# Mutating a nanobody against a Priestia DUF5082 family protein

The target is a DUF5082 family protein from Priestia.

Target sequence: MFDELLVKMLTNNVSHLEEEMALNNKKIMQLQSAHDEISLEQEELMNNANLVNNPQLSSESWAGKYATEFSENRSKLEHAFKEIGNNQVEKVLQTIETKITYLQNQNRSLGESISSVNNRINQLNIEKE

Starting nanobody, numbered sequentially rather than by an antibody scheme: QVQLQESGGGLVQAGGSLRLTCALSERSFRLRALGWFRQPPGKEREFVASLNGLDGSTHYTDSVKGRFTISRDNAENTLYLQMNSLKTEDTAVYYCAASRGLSPTDPDKMRYWGQGTQVTVSS

The two are predicted to dock like this:
């Protein structure tokens, strides 16, 4: 009677732990999907940075000093645009990766707990024989 | 820019082995999905094997499971596909592919592709 109640309580505990793992797996899948979308947007942002360099100027076409300063300012703007997009998006991606790793580590711990509780259940069932 | 180049293809007898190599460019440090795809004669490109760049886990299509092994050497910046117990059905052009995303089995989500290497398995 006591052992039957204990087995029932341990079985309910395993079910609770399995539900928590399932929720974590769903969060991991959602985070992976978000990472994929953001990575695509980062590549598109970097591709669009090249639009800052159109149209092309040459020093032969007009006053060379102004053409040179314009080209230098355009190169500085392009570099800053790429730095901002890359750095900010990289921080978001790294945050997502860190959260995925945290959830995976949680599930490893939950799996170890489930195995331990199942071993106790099996031991109690053997002892009844 | 991320660039990929396959090598190691060729003609091999059924039951034989080949090792495919994919050289990755020095700008590959943020690749999170790496994989091998193949295009059999007259068929669409299909998934073969993948490696998750974040946690190192691997996945294989059922027809190659137990025979093929994907691996990466970060020091050499190289992706490998070891192909054992080759069958005539394995005849295809093999492509390495990569993405900065985490979904390694969908060819439409792979952004970087090699040129391909021919593998021919004779009976």
């Amino acid at each position: 009677m006591f052992d039957e109640l204990l087995v029932k309580m341990l079985t309910n505990n395993v079910s609770h732990l399995e539900e928590e793992m399932a929720l974590n797996n769903k969060k991991i899948m959602q985070l992976q999907s978000a990472h994929d979308e953001i990575s695509l947007e980062q590549e598109e942002l970097m591709n669009n940075a090249n639009l800052v360099n159109n149209p092309q100027l040459s020093s032969e076409s007009w006053a060379g000093k102004y053409a040179t300063e314009f080209s230098e300012n355009r190169s500085k703007l392009e570099h800053a645009f790429k730095e901002i997009g890359n750095n900010q998006v990289e921080k978001v991606l790294q945050t997502i990766e860190t959260k995925i790793t945290y959830l995976q580590n949680q599930n490893r711990s939950l799996g170890e707990s489930i195995s331990s509780v199942n071993n106790r259940i099996n031991q109690l069932n053997i002892e009844k024989e | 820019q991320v660039q990929l180049q396959e090598s190691g293809g060729g003609l091999v007898q059924a039951g034989g082995s080949l090792r495919l190599t994919c050289a990755l460019s020095e700008r590959s440090f943020r690749l999170r999905a790496l994989g091998w795809f193949r295009q059999p004669p007259g068929k669409e490109r299909e998934f073969v094997a993948s490696l998750n760049g974040l946690d190192g886990s691997t996945h294989y299509t059922d027809s190659v499971k137990g025979r093929f092994t994907i691996s990466r050497d970060n020091a050499e910046n190289t992706l490998y596909l070891q192909m054992n117990s080759l069958k005539t059905e394995d005849t295809a052009v093999y492509y390495c592919a990569a993405s900065r995303g985490l979904s390694p089995t969908d060819p439409d989500k792979m952004r970087y592709w090699g040129q391909g290497t021919q593998v021919t398995v004779s009976s």

All structures and binding effects here are computed rather than measured, and may be mistaken.

## Round 1: D55Q and R100K

Q: The starting binder has no reliable pose, so its D55 in CDR2 and R100 in CDR3 have no assignable contacts. With D55Q and R100K, would you expect a stronger or weaker binder?

A: Weaker, by prediction. The pose remains uncertain, so contacts cannot explain why.

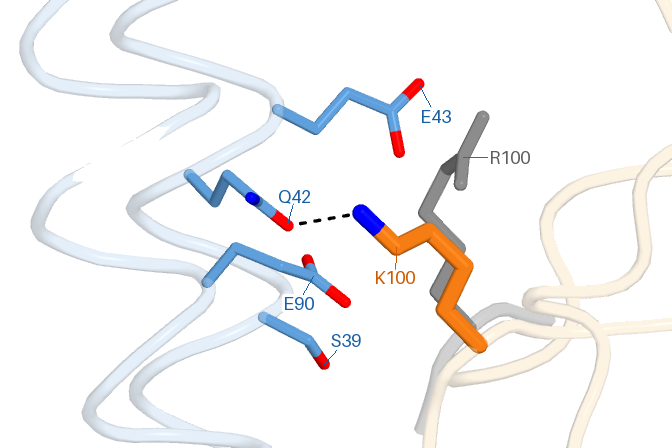
R100K, with the old side chain gray, the new one orange, and target residues S39, Q42, E43 and E90 blue. Each close-up shows one of several predicted models, with close polar atoms joined by dashes; only those that persist from model to model count as bonds in the text.

## Round 2: L102P

Q: The starting binder remains our reference, the best design so far. After L102P, at a CDR3 position with no established partner, does predicted binding go down?

A: Yes, it goes down. Proline may restrict the loop unhelpfully, but there is no dependable pose to check that against.

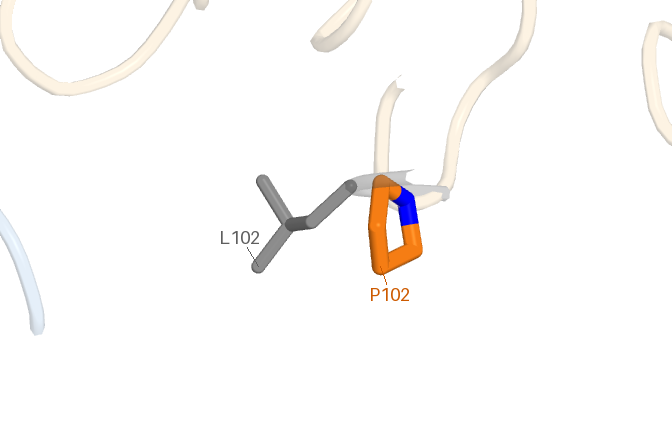
L102P, with the old binder laid onto the new pose and no target residue close enough to draw.

## Round 3: R32K, D55E and Y112W

Q: R32K in CDR1, D55E in CDR2 and Y112W in CDR3 each keep the chemical class of a residue whose contacts are unknown. Is binding lost?

A: Yes, predicted binding declines. The variant still has no settled placement, and the three effects cannot be separated.

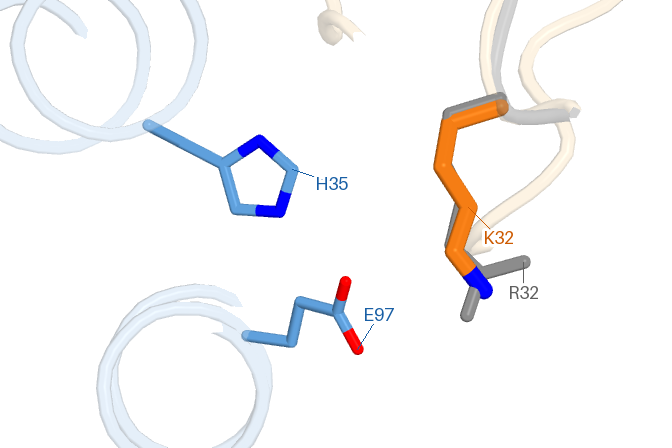
R32K, shown with target H35 and E97.

## Round 4: R30I, R32P and L102V

Q: R30I and R32P remove positive charges from CDR1, while L102V shortens a CDR3 side chain, all at positions without defined contacts. Does this variant enhance binding?

A: No, it reduces predicted binding. Losing arginines might matter against an acidic target, but no trustworthy pose supports that guess.

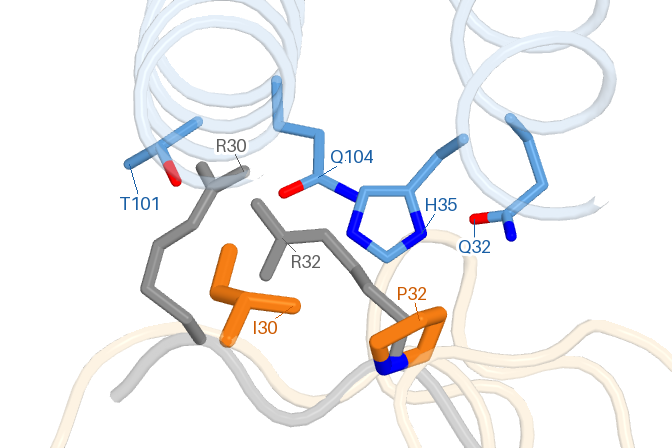
R30I and R32P, with the old binder laid onto the new pose beside target Q32, H35, T101 and Q104.

## Round 5: D55L

Q: D55L turns the CDR2 aspartate, still without a known partner, into leucine. Would you call the result a stronger or weaker binder?

A: Stronger, as modelled, and it becomes the reference. A well-defined pose appears, with binder L55 against target I100 and Q104. Leucine probably suits the nonpolar surface of I100, where burying a charge would be costly. The polar glutamine and glutamate tried earlier fit this reading, though both came with other mutations.

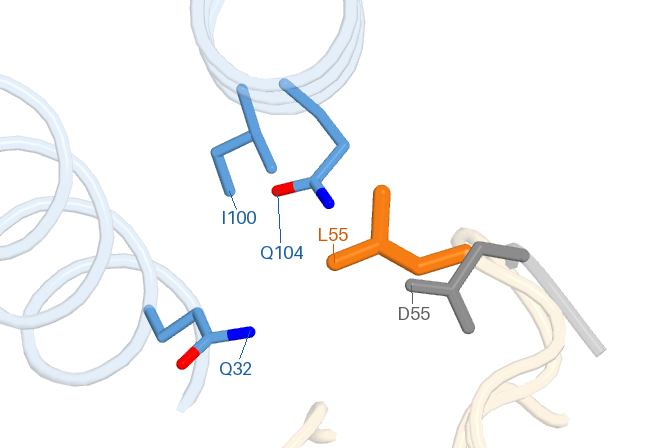
D55L, shown with target Q32, I100 and Q104.

## Round 6: G101L

Q: Binder G101 in CDR3 only grazes target H35, D36 and S39. After G101L, does binding go down?

A: No, it is predicted to go up, and G101L joins the reference. L101 rests against target D36 and L40, and binder N52 gains a hydrogen bond to target Q32. Binder S103 loses its hydrogen bond to target D36, and binder Y112 its hydrogen bond and packing with target E43. Covering the helix surface near L40 apparently outweighs those losses.

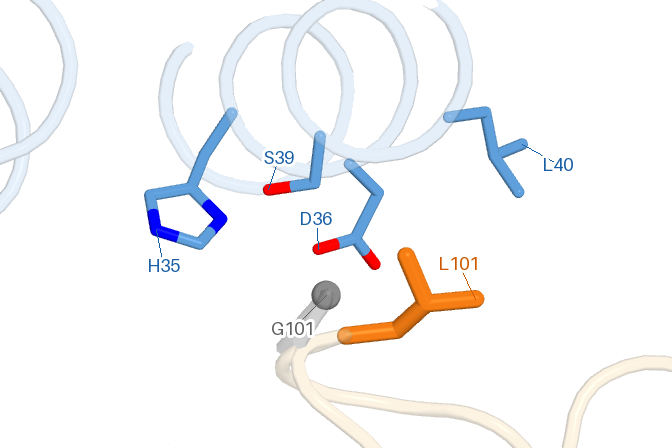
G101L, shown with target H35, D36, S39 and L40.

## Round 7: L102R

Q: Binder L102 lies against target Q32 and H35, with a backbone hydrogen bond to D36. Is binding lost with L102R?

A: Yes, computed binding declines. R102 finds no lasting partner and the pose shifts. Binder R27 gains salt bridges to target E90 and E97, and binder F29 meets E97, but binder R32 and N52 lose their links to target E97 and Q32. Leucine seems to seat the loop in a way that new salt bridges elsewhere cannot replace.

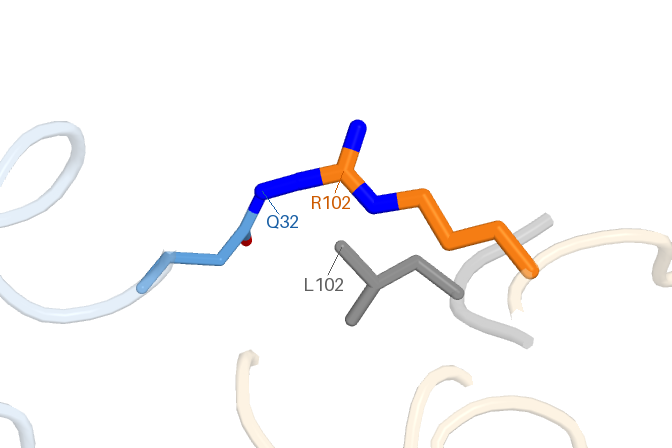
L102R, with the old binder laid onto the new pose beside target Q32.

## Round 8: R30N and L101T

Q: Binder R30 forms a salt bridge with target E90, and binder L101 covers target D36 and L40. Do R30N and L101T together enhance binding?

A: No, they sharply reduce predicted binding, and the pose becomes unreliable. Threonine may be too short and polar to replace leucine, but this round alone cannot separate that from the missing charge.

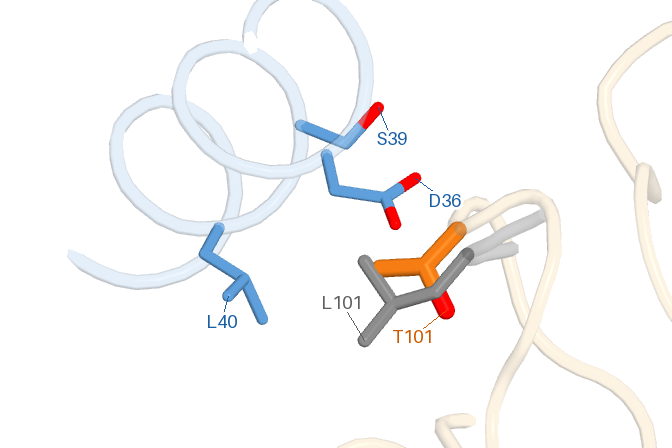
L101T, shown with target D36, S39 and L40.

## Round 9: L101D

Q: L101D changes only the leucine lying on target D36 and L40. Would you expect a stronger or weaker binder?

A: Far weaker in the prediction, with no dependable pose. Aspartate removes the nonpolar surface facing L40 and would bring a negative charge near D36, so lost packing and repulsion probably both contribute.

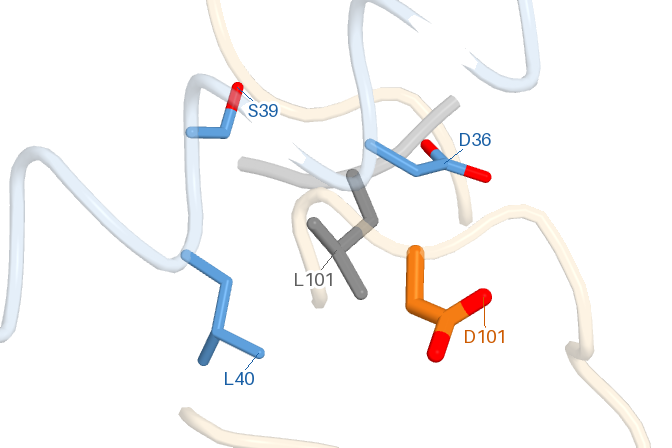
L101D, shown with target D36, S39 and L40.

## Round 10: L101P, L102W and R111K

Q: In CDR3, L101 and L102 cover target Q32, H35, D36 and L40, while binder R111 lies against target E43 in a salt bridge. After L101P, L102W and R111K, does binding go down?

A: Yes, predicted binding goes down. K111 keeps the salt bridge, but neither P101 nor W102 holds a contact, and the pose moves. Binder R32 switches from target E97 to D36, binder F29 and L54 meet target E97 and Q32 respectively, and binder N52 loses its hydrogen bond. The leucines' shape may matter, beyond their being nonpolar.

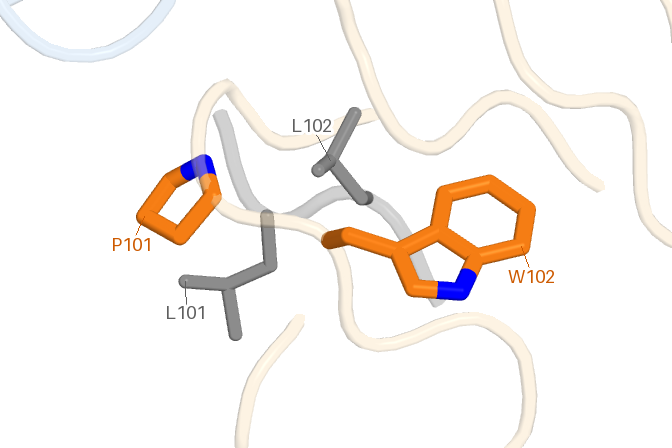
L102W and L101P, with the old binder laid onto the new pose and no target residue near enough to draw.

## Round 11: R32T

Q: Binder R32 in CDR1 runs alongside target E97 and pairs with its charge. Is binding lost with R32T?

A: Yes, modelled binding declines. T32 merely brushes target H35 and E97, and binder N52 loses its hydrogen bond to target Q32. Threonine likely lacks the reach and charge that E97 favors.

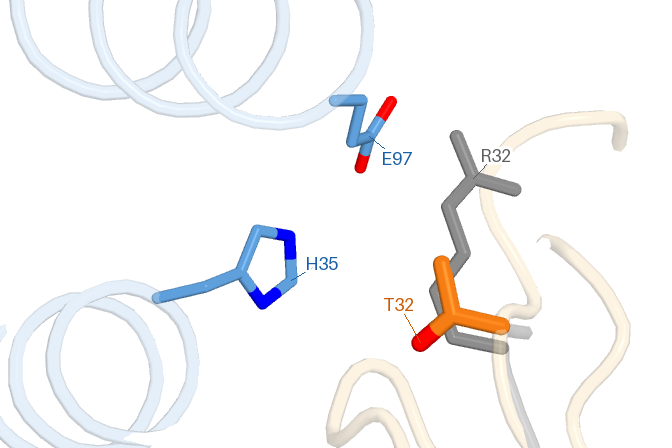
R32T, shown with target H35 and E97.

## Round 12: L101Y, L102R and R111Y

Q: The reference still has L101 on target D36 and L40, L102 on target Q32 and H35, and R111 paired with target E43. Do L101Y, L102R and R111Y enhance binding?

A: No, they greatly reduce predicted binding and leave no reliable pose. L102R was already unfavorable alone. The tyrosines may add crowding and remove a charge pair, though their shares are unknown.

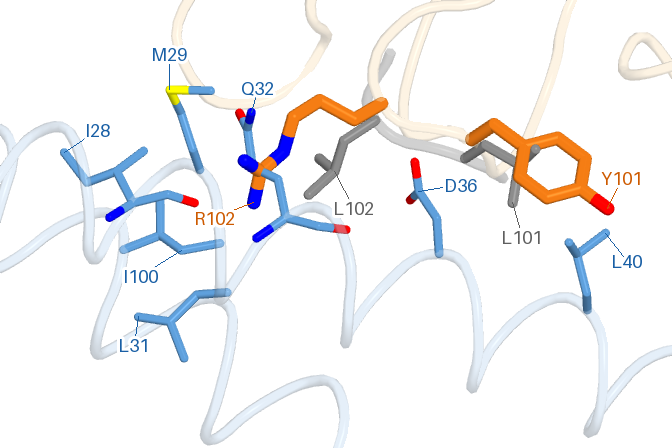
L102R and L101Y, laid onto the earlier design's pose, with target residues including M29, Q32, D36 and L40.

## Round 13: F29S and S103L

Q: Binder F29 in CDR1 has no persistent target contact, and S103 in CDR3 just skims target Q32 and D36. With F29S and S103L, is the binder stronger or weaker?

A: Stronger, by prediction, and both mutations enter the reference. L103 settles against target Q32 and makes a backbone hydrogen bond to D36, while S29 remains unengaged. The contacts suggest that leucine extends the loop's hold on the helix, but neither mutation is tested alone.

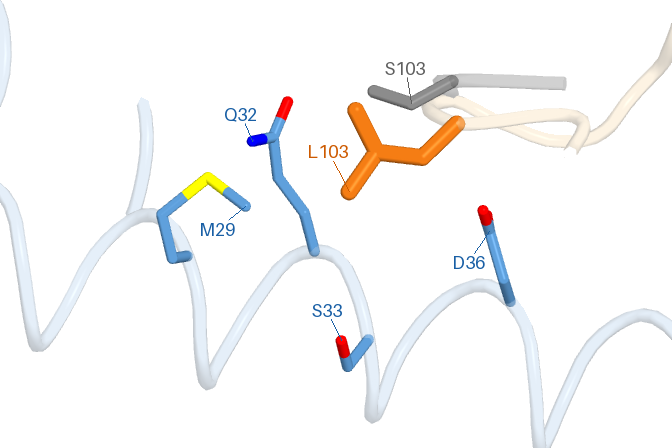
S103L, shown with target M29, Q32, S33 and D36.

## Round 14: G53L, P104T and K109R

Q: Binder G53 in CDR2 and K109 in CDR3 lack stable partners, and P104 in CDR3 lightly touches target D36. After G53L, P104T and K109R, does binding go down?

A: No, computed binding goes up, and all three are carried forward. R109 forms a salt bridge with target D36, while L53 and T104 hold no contact. Binder L54 gains packing with target T101, and binder L103 with target M29 and S33, as binder R30 leaves target L93. Arginine's longer reach may help, but so may reshaped loops.

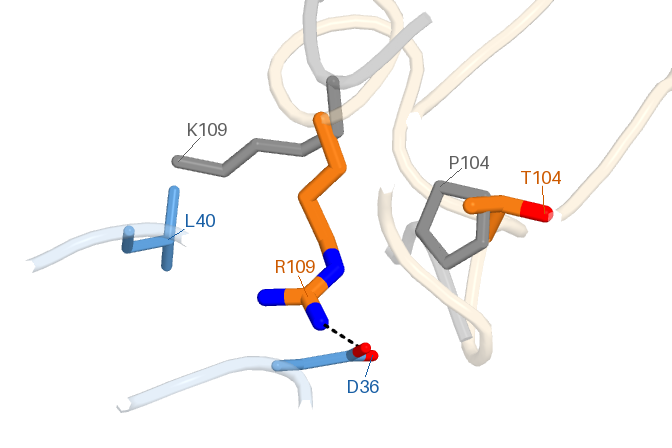
K109R and P104T, shown with target D36 and L40.

## Round 15: R109Y

Q: Binder R109 now pairs with target D36. Is binding lost with R109Y?

A: Yes, predicted binding declines steeply. Y109 only grazes target M29, and binder L54 comes off target T101. This single change suggests that the charge pair with D36 matters, and that a neutral ring cannot stand in for it.

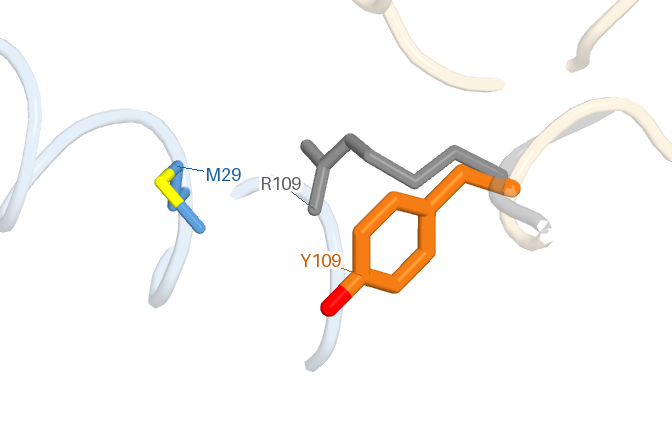
R109Y, with the old binder laid onto the new pose beside target M29.

## Round 16: R30N

Q: Binder R30 in CDR1 leans on target E90 and forms a salt bridge with it. Does R30N alone enhance binding?

A: No, predicted binding is essentially unaltered, and the reference keeps R30. N30 has no regular partner, so the salt bridge seems dispensable, perhaps because water competes for it. That points toward L101T as the trouble in round 8, although the surrounding design has since changed.

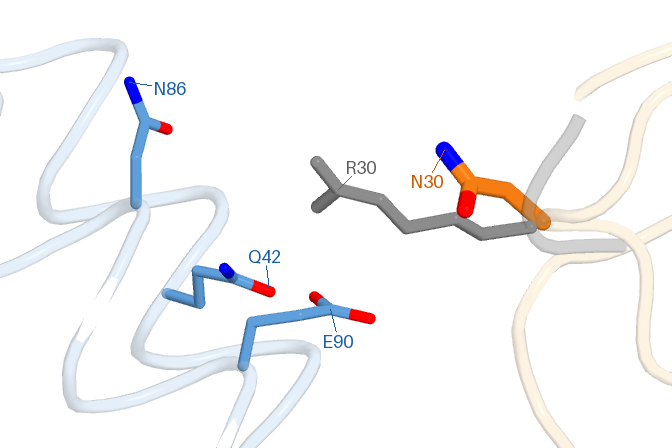
R30N, shown with target Q42, N86 and E90.

## Round 17: L55D and L103S

Q: Binder L55 sits on target I100 and Q104, and binder L103 on target M29, Q32 and S33, with backbone hydrogen bonds to Q104 and D36 respectively. Would L55D and L103S give a stronger or weaker binder?

A: Much weaker, as modelled. D55 still hydrogen bonds to Q104 and S103 keeps the backbone bond to D36, but the packing at both positions disappears. Binder N52 and L54 also lose their links to target Q32 and T101. Hydrogen bonds apparently cannot make up for the nonpolar contact lost by this pair.

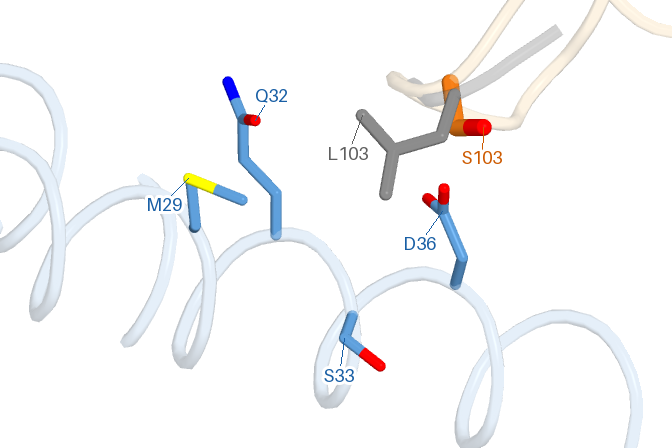
L103S, shown with target M29, Q32, S33 and D36.

## The resulting design

The best design comes from round 14 and carries F29S, G53L, D55L, G101L, S103L, P104T and K109R. It has a confidently modelled interface and is predicted to bind far better than the start.

Final sequence: QVQLQESGGGLVQAGGSLRLTCALSERSSRLRALGWFRQPPGKEREFVASLNLLLGSTHYTDSVKGRFTISRDNAENTLYLQMNSLKTEDTAVYYCAASRLLLTTDPDRMRYWGQGTQVTVSS

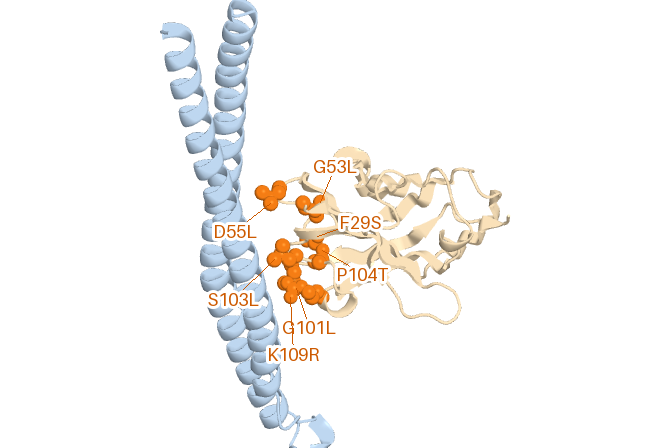
The final complex, with the target pale blue, the binder pale orange, and side chains that differ from the start as orange spheres.

## What this target wants

The predictions favor leucines laid against the target's helices. In CDR2, L55 covers target I100 and Q104. In CDR3, L101, L102 and L103 follow the target from M29 to L40, with backbone hydrogen bonds to D36. Single mutations support leucine at 55, 101 and 102, while the evidence at 103 comes from pairs.

They also favor arginines facing particular acids, especially binder R32 at target E97 and binder R109 at target D36. Binder R30 can give up its salt bridge at little predicted cost. Binder N52, L54, R100 and R111 contact target Q32, T101, Q42 and E43 respectively, but none is tested alone.

The predictions argue against aspartate at binder positions 55 and 101, arginine at 102, threonine at 32 and tyrosine at 109. Combinations that put proline or large aromatic rings at 101 and 102 also fare poorly, so leucine remains the favored choice there.